The starting design was a 124-residue nanobody (VHH), modelled against an FeS cluster biogenesis domain-containing protein from Gammaproteobacteria. Its CDR3 lay along a target strand, with CDR2 against a neighbouring loop.

Target sequence: MISLTPEAAEHILDSAKQGNMANMPLRVAVTRREDGSFHYALGFDDIDRQDDHKFESEGIQIVVAPQSMELLTGTIIDYVDLDGSKEIIFINPNDPAQQ

Starting design: QVKLEESGGGLVQAGGSLRLSCAASERTFIRYAMAWFRQAPGAEREFVAVIRWSGGKTYYADSVKGRFTISRDNAKVTVYLQMNNLKREDTAVYFCAVLKEDMAFGFILGADYWGQGTQVTVSS

The two are predicted to dock like this:
Amino acid sequence: MISLTPEAAEHILDSAKQGNMANMPLRVAVTRREDGSFHYALGFDDIDRQDDHKFESEGIQIVVAPQSMELLTGTIIDYVDLDGSKEIIFINPNDPAQQ
Amino acid sequence: QVKLEESGGGLVQAGGSLRLSCAASERTFIRYAMAWFRQAPGAEREFVAVIRWSGGKTYYADSVKGRFTISRDNAKVTVYLQMNNLKREDTAVYFCAVLKEDMAFGFILGADYWGQGTQVTVSS
Repeated sequence: MISLTPEAAEHILDSAKQGNMANMPLRVAVTRREDGSFHYALGFDDIDRQDDHKFESEGIQIVVAPQSMELLTGTIIDYVDLDGSKEIIFINPNDPAQQ
Repeated sequence: QVKLEESGGGLVQAGGSLRLSCAASERTFIRYAMAWFRQAPGAEREFVAVIRWSGGKTYYADSVKGRFTISRDNAKVTVYLQMNNLKREDTAVYFCAVLKEDMAFGFILGADYWGQGTQVTVSS
């Protein structure tokens, strides 16, 4: 299961409106780099992919490809102030850098 | 190393047109989505347009829809942004980006490669 905090959901919905993508699901992706670190991607996607895992959090439809799902289970996506700049972060128990 | 090289920026009067180009150094980029973002002074970087690898589908920010056109030339590994009827609020540094995830974007965390940017200034 993947979830958004209310703060993250609000920011993501604002971005969708600015980009004219309000009706598109949010795609969350992760890949493992050669050094073992995680690379996250977050964006809107209008293509239905047959094997996507689908979730809803804070009114946003979320889609995740099967290969990303095993690396993203239990992730919380938050929008927080880091040294005076607001940023999307991934709180992910599967990420080696977060253990 | 992958490089994205933007060109075509400059000073233009309101109502005018410019065409931006972004050439990529790696031929494998023809398999990814390519996008333009912009950043005005004191603002966050914002999405402008994207062209998907899959089907060549395009998406535009609401503020530029109908005025800007994104296109790509896969033989030259180049993405273009044709900007018509420019307004003062279009003044920004425009960045080319490559996205390994072939998806449409209004907000991006995870663009894999960014260009250095090209300045567009729209005067009255």

Numbering ran sequentially along each chain, without an antibody scheme. CDR3 made backbone hydrogen bonds to target Leu42 and Phe44, while Arg52 and Lys57 of CDR2 formed salt bridges in the target's acidic Asp45–Asp46 loop. All structures and binding effects were computed in silico, and none was measured. Each step modified the best design so far, called the parent sequence.

Step 1 combined p.Trp53Ser, p.Gly106Phe and p.Leu109Asn, and this variant was expected to bind more strongly than the starting design. Leu109 had packed against target Leu42, Ile88 and Phe90 and bonded to the Leu42 backbone; Asn109 instead hydrogen-bonded to the Ile88 backbone. Phe106 only grazed the target, and position 53 had no steady contact before or after. Elsewhere, binder Phe105 gained packing on target Met21, and framework Glu44 bonded to target Ser85. The gain may have come from the loop resettling, and all three substitutions were kept.

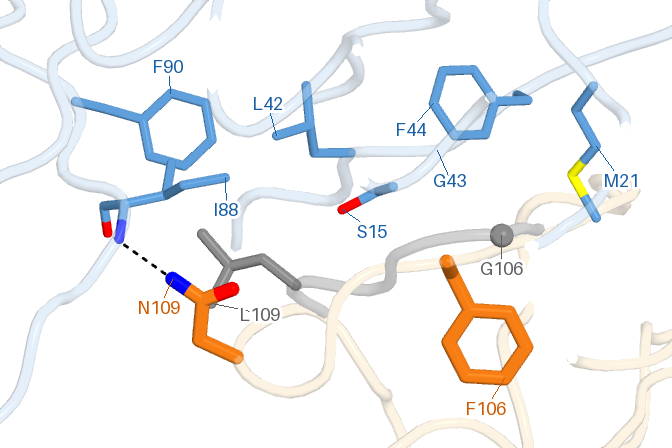
The p.Leu109Asn and p.Gly106Phe sites near target Leu42, Gly43 and Ile88, with old side chains in gray, new ones in orange and target residues in blue. In every panel, a dashed line is a polar contact in that particular model; the text follows the consensus of the predictions, so the two can differ.

Step 2 introduced p.Leu99Met and p.Phe107Leu, which were predicted to weaken binding. Phe107 had filled a largely hydrophobic site formed by target Ile12, Ser15, Leu42, Gly43, Phe44 and Ile88. The smaller leucine kept the backbone bond to Leu42 but no longer reached Ser15 or Ile88, suggesting a poorer fit. Met99 lost a faint contact with target Ala41, and binder Asp62 let go of target Gln18. The parent sequence stayed.

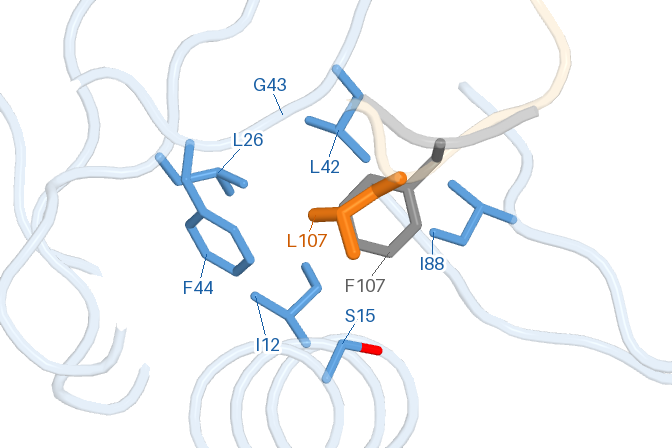
The p.Phe107Leu site among target Ile12, Ser15, Leu42, Phe44 and Ile88.

In the step 3 variant, carrying p.Ser54Lys, p.Gly110Ser and p.Asp112Asn, the modelled interaction was strengthened. Ser110 retained glycine's backbone bond to target His39, and added packing on Ala41 and a hydrogen bond to the Leu42 backbone. A small hydroxyl side chain plausibly suited this close approach to the strand. Asn112 held target His39 as aspartate had, and Lys54 made no steady contact. All three were carried forward.

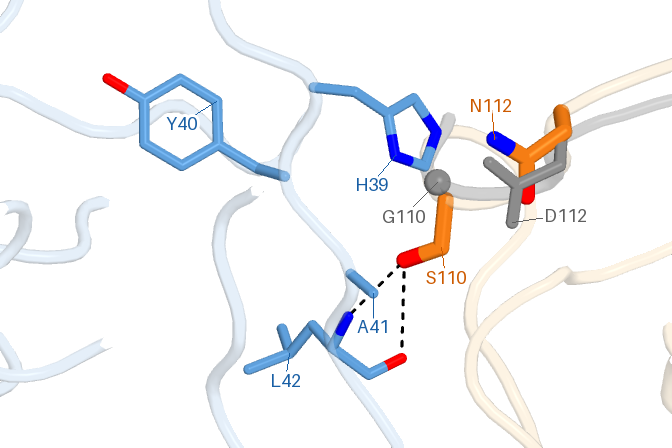
The p.Gly110Ser and p.Asp112Asn sites beside target His39 to Leu42.

With p.Arg52Leu, p.Met103Asp and p.Ser110Ile in step 4, the predicted association deteriorated sharply, and the binder could not be placed reliably. Arg52 had paired with target Asp45 and Asp46, which leucine could not do. Aspartate put a charge where Met103 had packed on target Arg27 and Ala41 to Gly43, and isoleucine lacked the Ser110 hydroxyl. Any of these could have been responsible, and none was kept.

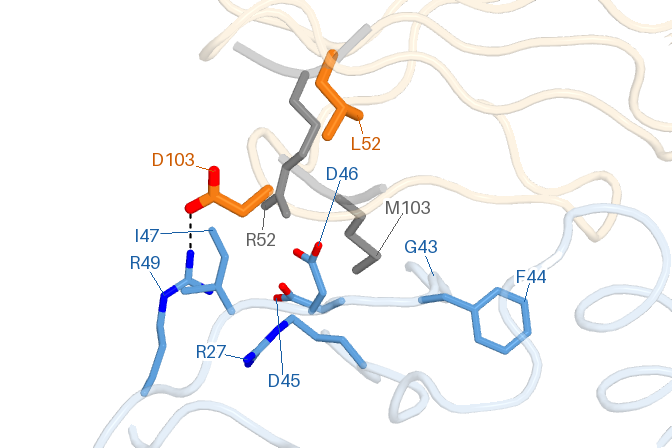
The p.Met103Asp and p.Arg52Leu sites near target Arg27, Asp45, Asp46 and Arg49.

Introducing p.Arg52Gly, p.Phe105Trp and p.Phe106Tyr in step 5 greatly decreased the predicted affinity, leaving no dependable model of the complex. Glycine removed the Arg52 salt bridges, and tryptophan may have been too bulky where Phe105 lay against target Met21 and Phe44. Phe106 had made only marginal contact. The variant was dropped.

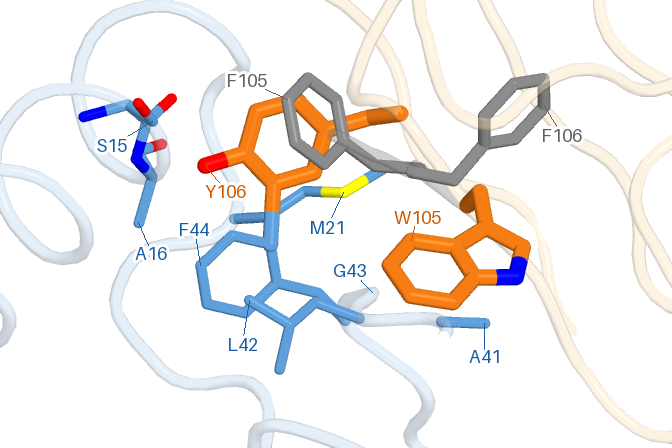
The p.Phe105Trp and p.Phe106Tyr sites near target Met21 and Leu42 to Phe44.

For the step 6 variant, with p.Lys57Arg, p.Asp102Tyr and p.Phe107Ser, binding was expected to be far weaker than that of the parent sequence, which was retained. Its placement was uncertain. Arginine preserved the charge that Lys57 had offered target Asp46, and Asp102 had only brushed target Arg49. The likeliest cause was therefore serine, too small and polar to fill the Phe107 site.

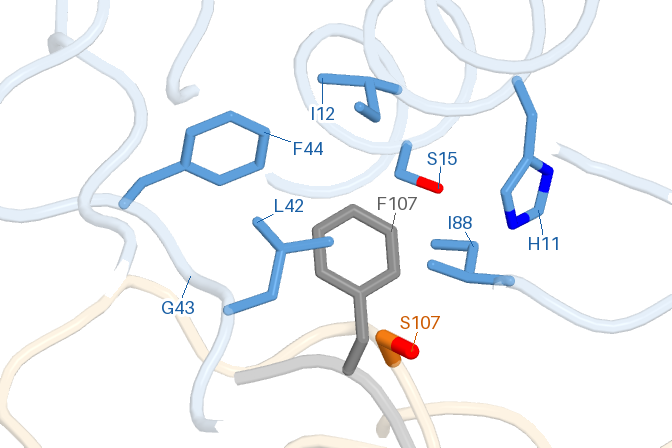
The p.Phe107Ser variant overlaid on the parent pose, with target Ile12, Leu42, Phe44 and Ile88.

Step 7 brought p.Arg52Ser, p.Ala104Glu and p.Asn109Ser, which on this prediction would make binding much weaker. No trustworthy pose emerged, and the set was discarded. Ala104 had bonded to the backbone of target Phe44, so glutamate would have brought negative charge near the acidic loop just as Arg52's positive charge was removed. Asn109 had by then only lightly touched the target.

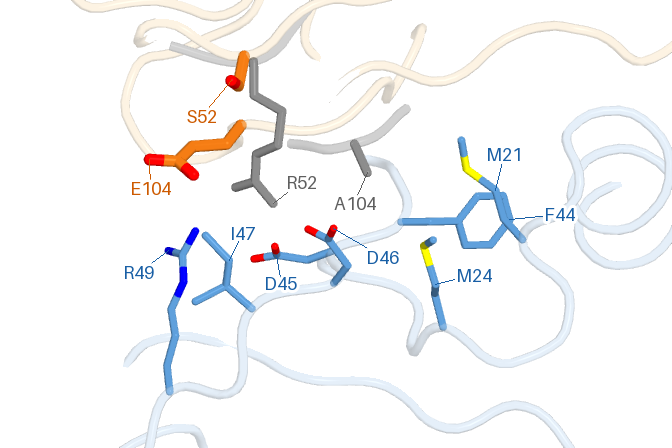
The p.Arg52Ser and p.Ala104Glu variant overlaid on the parent pose, with target Phe44, Asp45 and Asp46.

In step 8, with p.Tyr59Ser, p.Phe106Met and p.Phe107Arg, the computed interaction was severely weakened and the binding mode was unresolved. Serine removed the ring that Tyr59 had laid against target Met21, Met24 and Asp46. Arginine at 107 would have buried a charge among hydrophobic residues, probably a greater cost than changing the peripheral Phe106. The parent sequence was unchanged.

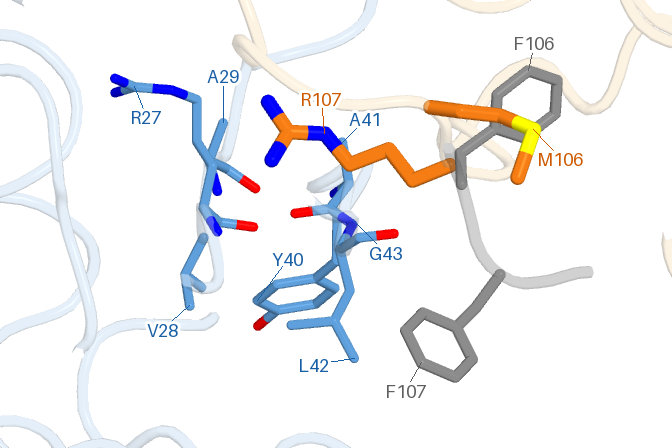
The p.Phe107Arg and p.Phe106Met variant overlaid on the parent pose, with target Arg27 to Ala29 and Tyr40 to Gly43.

With p.Arg52Lys, p.Asp102Glu and p.Met103Arg in step 9, the association seemed to deteriorate greatly in the model, and the pose shifted. Lys52 paired with target Asp46 but not Asp45, so it only partly replaced arginine's broader charged group. Arg103 sat near target Arg27 and Arg49, where repulsion was likely. Glu102 had no steady contact, and binder Lys57 lost its salt bridge. These substitutions were not kept.

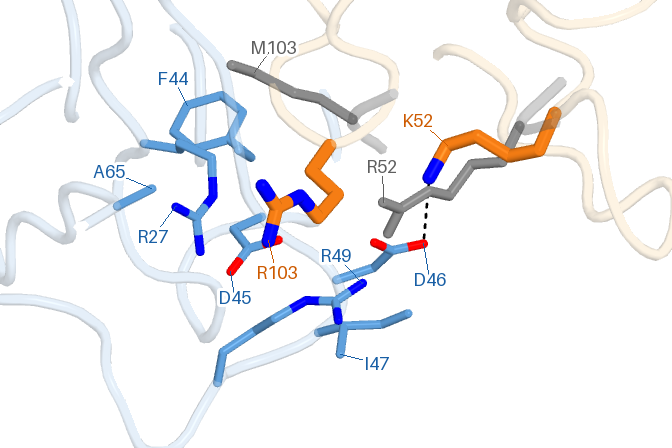
The p.Met103Arg and p.Arg52Lys sites near target Arg27, Asp45, Asp46 and Arg49.

Introducing p.Tyr59Phe and p.Glu101Leu in step 10 increased the predicted affinity. Phe59 still packed on target Met21 and Met24 but gave up tyrosine's contact with Asp46, including the hydrogen bond. Leu101 only skimmed target Ala29 and Ala41, whereas glutamate had packed on Ala29. Binder Asp62 regained packing on target Gln18, but the contacts did not clearly explain the improvement. This variant became the parent sequence.

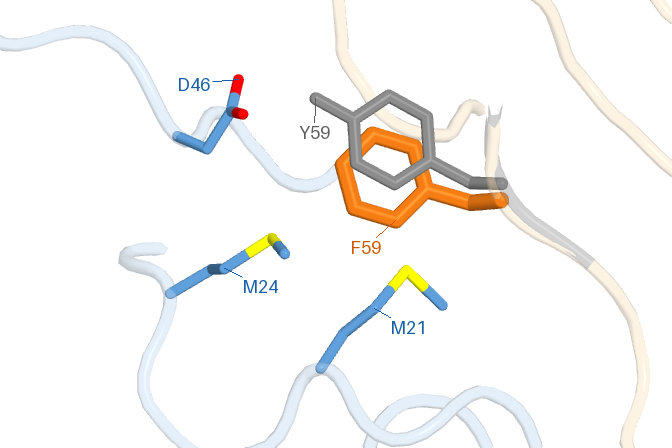
The p.Tyr59Phe site beside target Met21, Met24 and Asp46.

For the step 11 variant, with p.Lys57Gly, p.Leu99Ala and p.Leu101Glu, binding was expected to be stronger than the parent sequence's. The restored Glu101 now packed on target Arg27, Ala29 and Ala41 and formed a salt bridge with Arg49, which it had not done originally. Trimming Leu99, which had packed on target Ala41, may have made room for this. Gly57 gave up the salt bridge to target Asp46, evidently a tolerable loss, and binder Ala104 gained packing there. All three were carried forward.

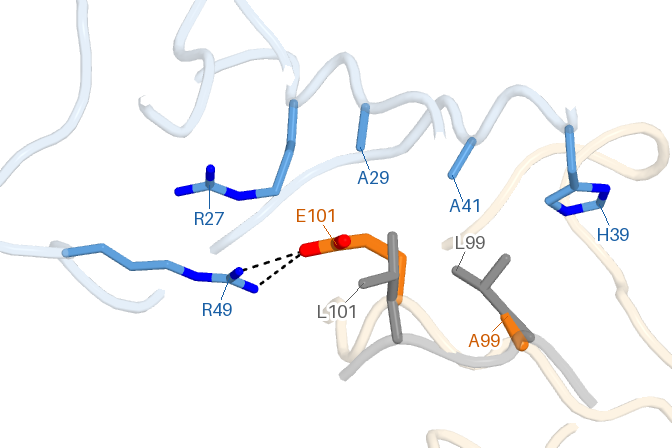
The p.Leu101Glu and p.Leu99Ala sites near target Arg27, Ala29, Ala41 and Arg49.

Step 12 combined p.Glu101Asp, p.Asp102Glu and p.Phe106Tyr, predicted to make binding far weaker, with no reliable pose. Although each was conservative, the shorter Asp101 may have fallen short of target Arg49, to which Asp102 had also made a hydrogen bond involving backbone. Tyrosine added a hydroxyl to a ring that had hardly met the target. The parent sequence stood.

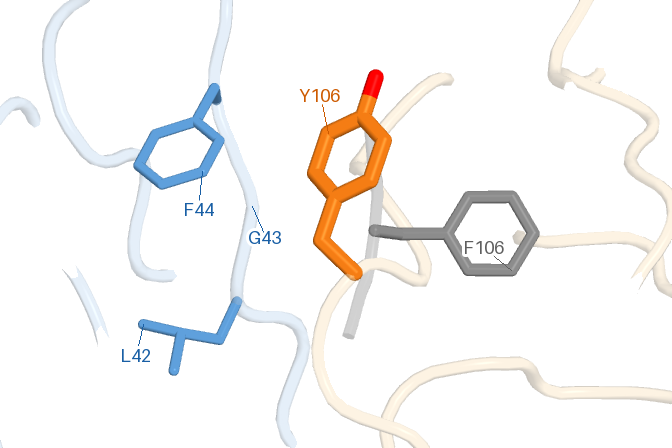
The p.Phe106Tyr variant overlaid on the parent pose, with target Leu42 to Phe44.

In the step 13 variant, carrying p.Phe59Tyr, p.Phe105Leu and p.Phe107Leu, the modelled interaction was greatly weakened. Tyr59 recovered its hydrogen bond to target Asp46, and Leu105 kept phenylalanine's contacts with target Met21 and Phe44. Leu107, however, touched only target Leu42, which pointed to the underfilled hydrophobic site as the main loss. The variant was set aside.

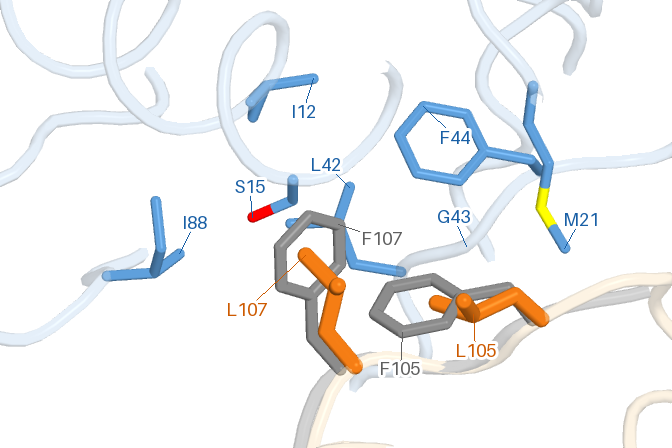
The p.Phe107Leu and p.Phe105Leu sites near target Ile12, Met21, Leu42 and Phe44.

With p.Glu101Ala, p.Ser110Val and p.Asn112Asp in step 14, the predicted association deteriorated steeply. Ala101 lost the salt bridge to target Arg49 and nearly all of glutamate's packing. Val110 packed on target Leu42 but lacked serine's hydrogen bonds to His39 and Leu42. Asp112 still held target His39, so the other two substitutions seemed more costly. None was retained.

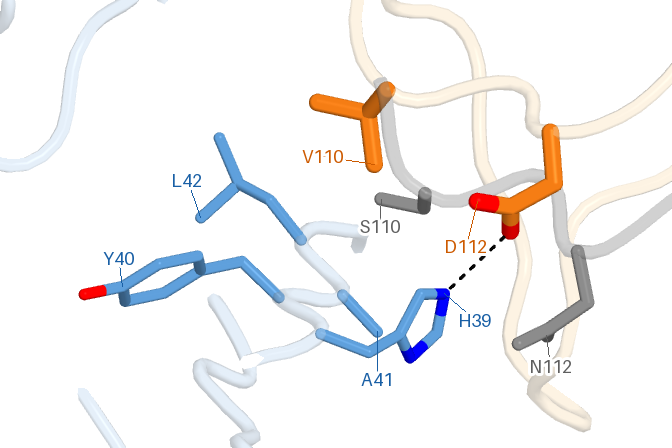
The p.Ser110Val and p.Asn112Asp sites beside target His39 to Leu42.

Introducing p.Ala104Gly, p.Phe107Ile and p.Asn112Asp in step 15 sharply decreased the computed affinity, and no convincing complex formed. Glycine removed the methyl group of Ala104, which had packed on target Asp46, and may have loosened the loop. Branched isoleucine probably could not cover the surface that Phe107 had. Asp112 had bonded to target His39 in earlier designs. The parent sequence remained.

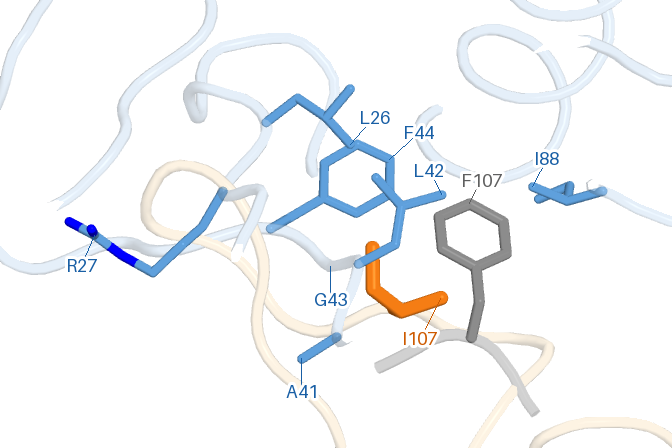
The p.Phe107Ile variant overlaid on the parent pose, with target Leu42, Phe44 and Ile88.

For the step 16 variant, with p.Glu101Asp, p.Phe105Arg and p.Phe107Leu, binding was expected to be much weaker, and its orientation was undetermined. It shortened the side chain reaching target Arg49, put a charge against target Met21 and Phe44, and shrank the residue at 107. These effects could not be separated, and the variant was dropped.

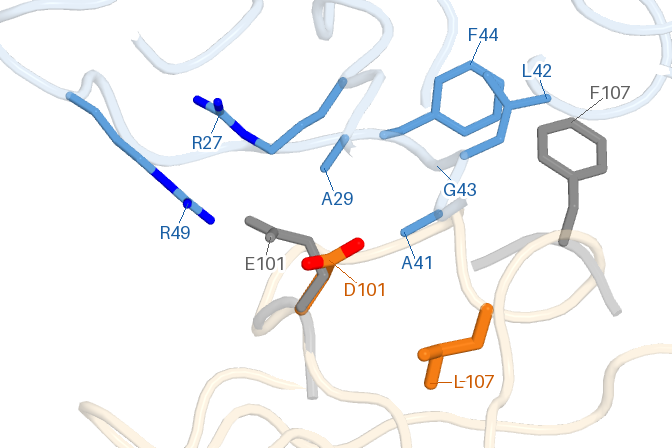
The p.Phe107Leu and p.Glu101Asp variant overlaid on the parent pose, with target Arg27, Leu42, Phe44 and Arg49.

Step 17 introduced p.Phe105Leu, p.Phe107Trp and p.Ser110Pro, which were predicted to weaken binding severely and gave no credible pose. Tryptophan may have overfilled the Phe107 site. Proline lacked both the hydroxyl and the backbone NH of Ser110, which had bonded to target His39 and Leu42. Leu105 had preserved its contacts in step 13 and was less suspect. The parent sequence was kept.

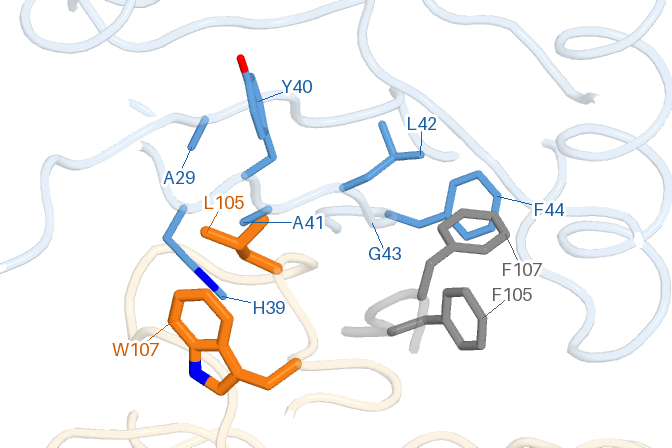
The p.Phe107Trp and p.Phe105Leu variant overlaid on the parent pose, with target His39 to Phe44.

In step 18, with p.Ala104Asn, p.Phe107His and p.Ser110Thr, the computed interaction was much weakened. Thr110 reproduced serine's contacts, but the smaller, more polar His107 packed only on target Leu42 and Ile88 and lost its backbone bond. Asn104 packed on target Met21 and Phe44 while binder Phe105 lost both, suggesting that the loop had been displaced. The variant was not adopted.

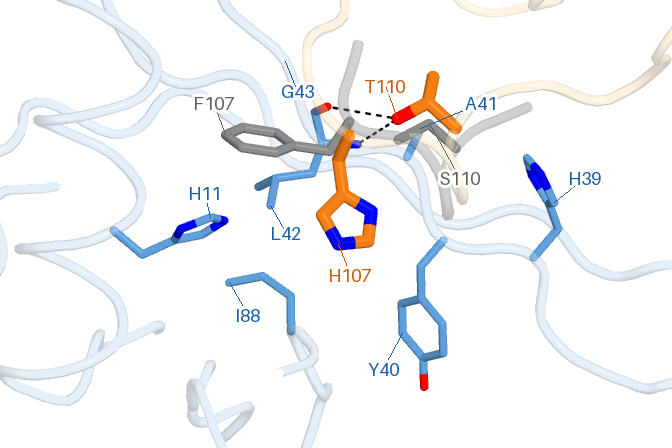
The p.Phe107His and p.Ser110Thr sites near target His39, Ala41, Leu42 and Ile88.

The best design overall came from step 11, with a confidently modelled interface and far better predicted binding than the start. It carried p.Trp53Ser, p.Ser54Lys, p.Lys57Gly, p.Tyr59Phe, p.Leu99Ala, p.Gly106Phe, p.Leu109Asn, p.Gly110Ser and p.Asp112Asn.

Final design: QVKLEESGGGLVQAGGSLRLSCAASERTFIRYAMAWFRQAPGAEREFVAVIRSKGGGTFYADSVKGRFTISRDNAKVTVYLQMNNLKREDTAVYFCAVAKEDMAFFFINSANYWGQGTQVTVSS

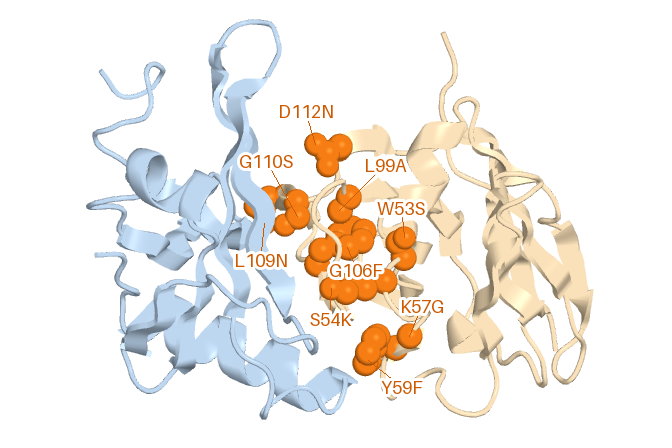
The whole final complex, with the target in pale blue, the binder in pale orange and side chains that differ from the start as orange spheres.

Although no substitution was tested alone, the predictions favored a CDR3 hydrogen-bonded along the target's His39–Phe44 strand, with Phe107 filling the site between target Ile12, Leu42, Phe44 and Ile88. Every variant that replaced this phenylalanine fared worse, as did every one that replaced Arg52, the partner of target Asp45 and Asp46. They also favored Glu101, long enough to reach target Arg49, and a small hydroxyl side chain at 110 beside the strand. Binder Met103, Ala104, Phe105 and Phe59 supplied nonpolar packing, and Asn112 bonded to target His39, while the Lys57 salt bridge and Tyr59 hydroxyl appeared dispensable. The changes to avoid, on these predictions, were smaller, larger or polar residues at 107, loss of Arg52, charges at 103 to 105, aspartate at 101, and proline or branched hydrophobic residues at 110.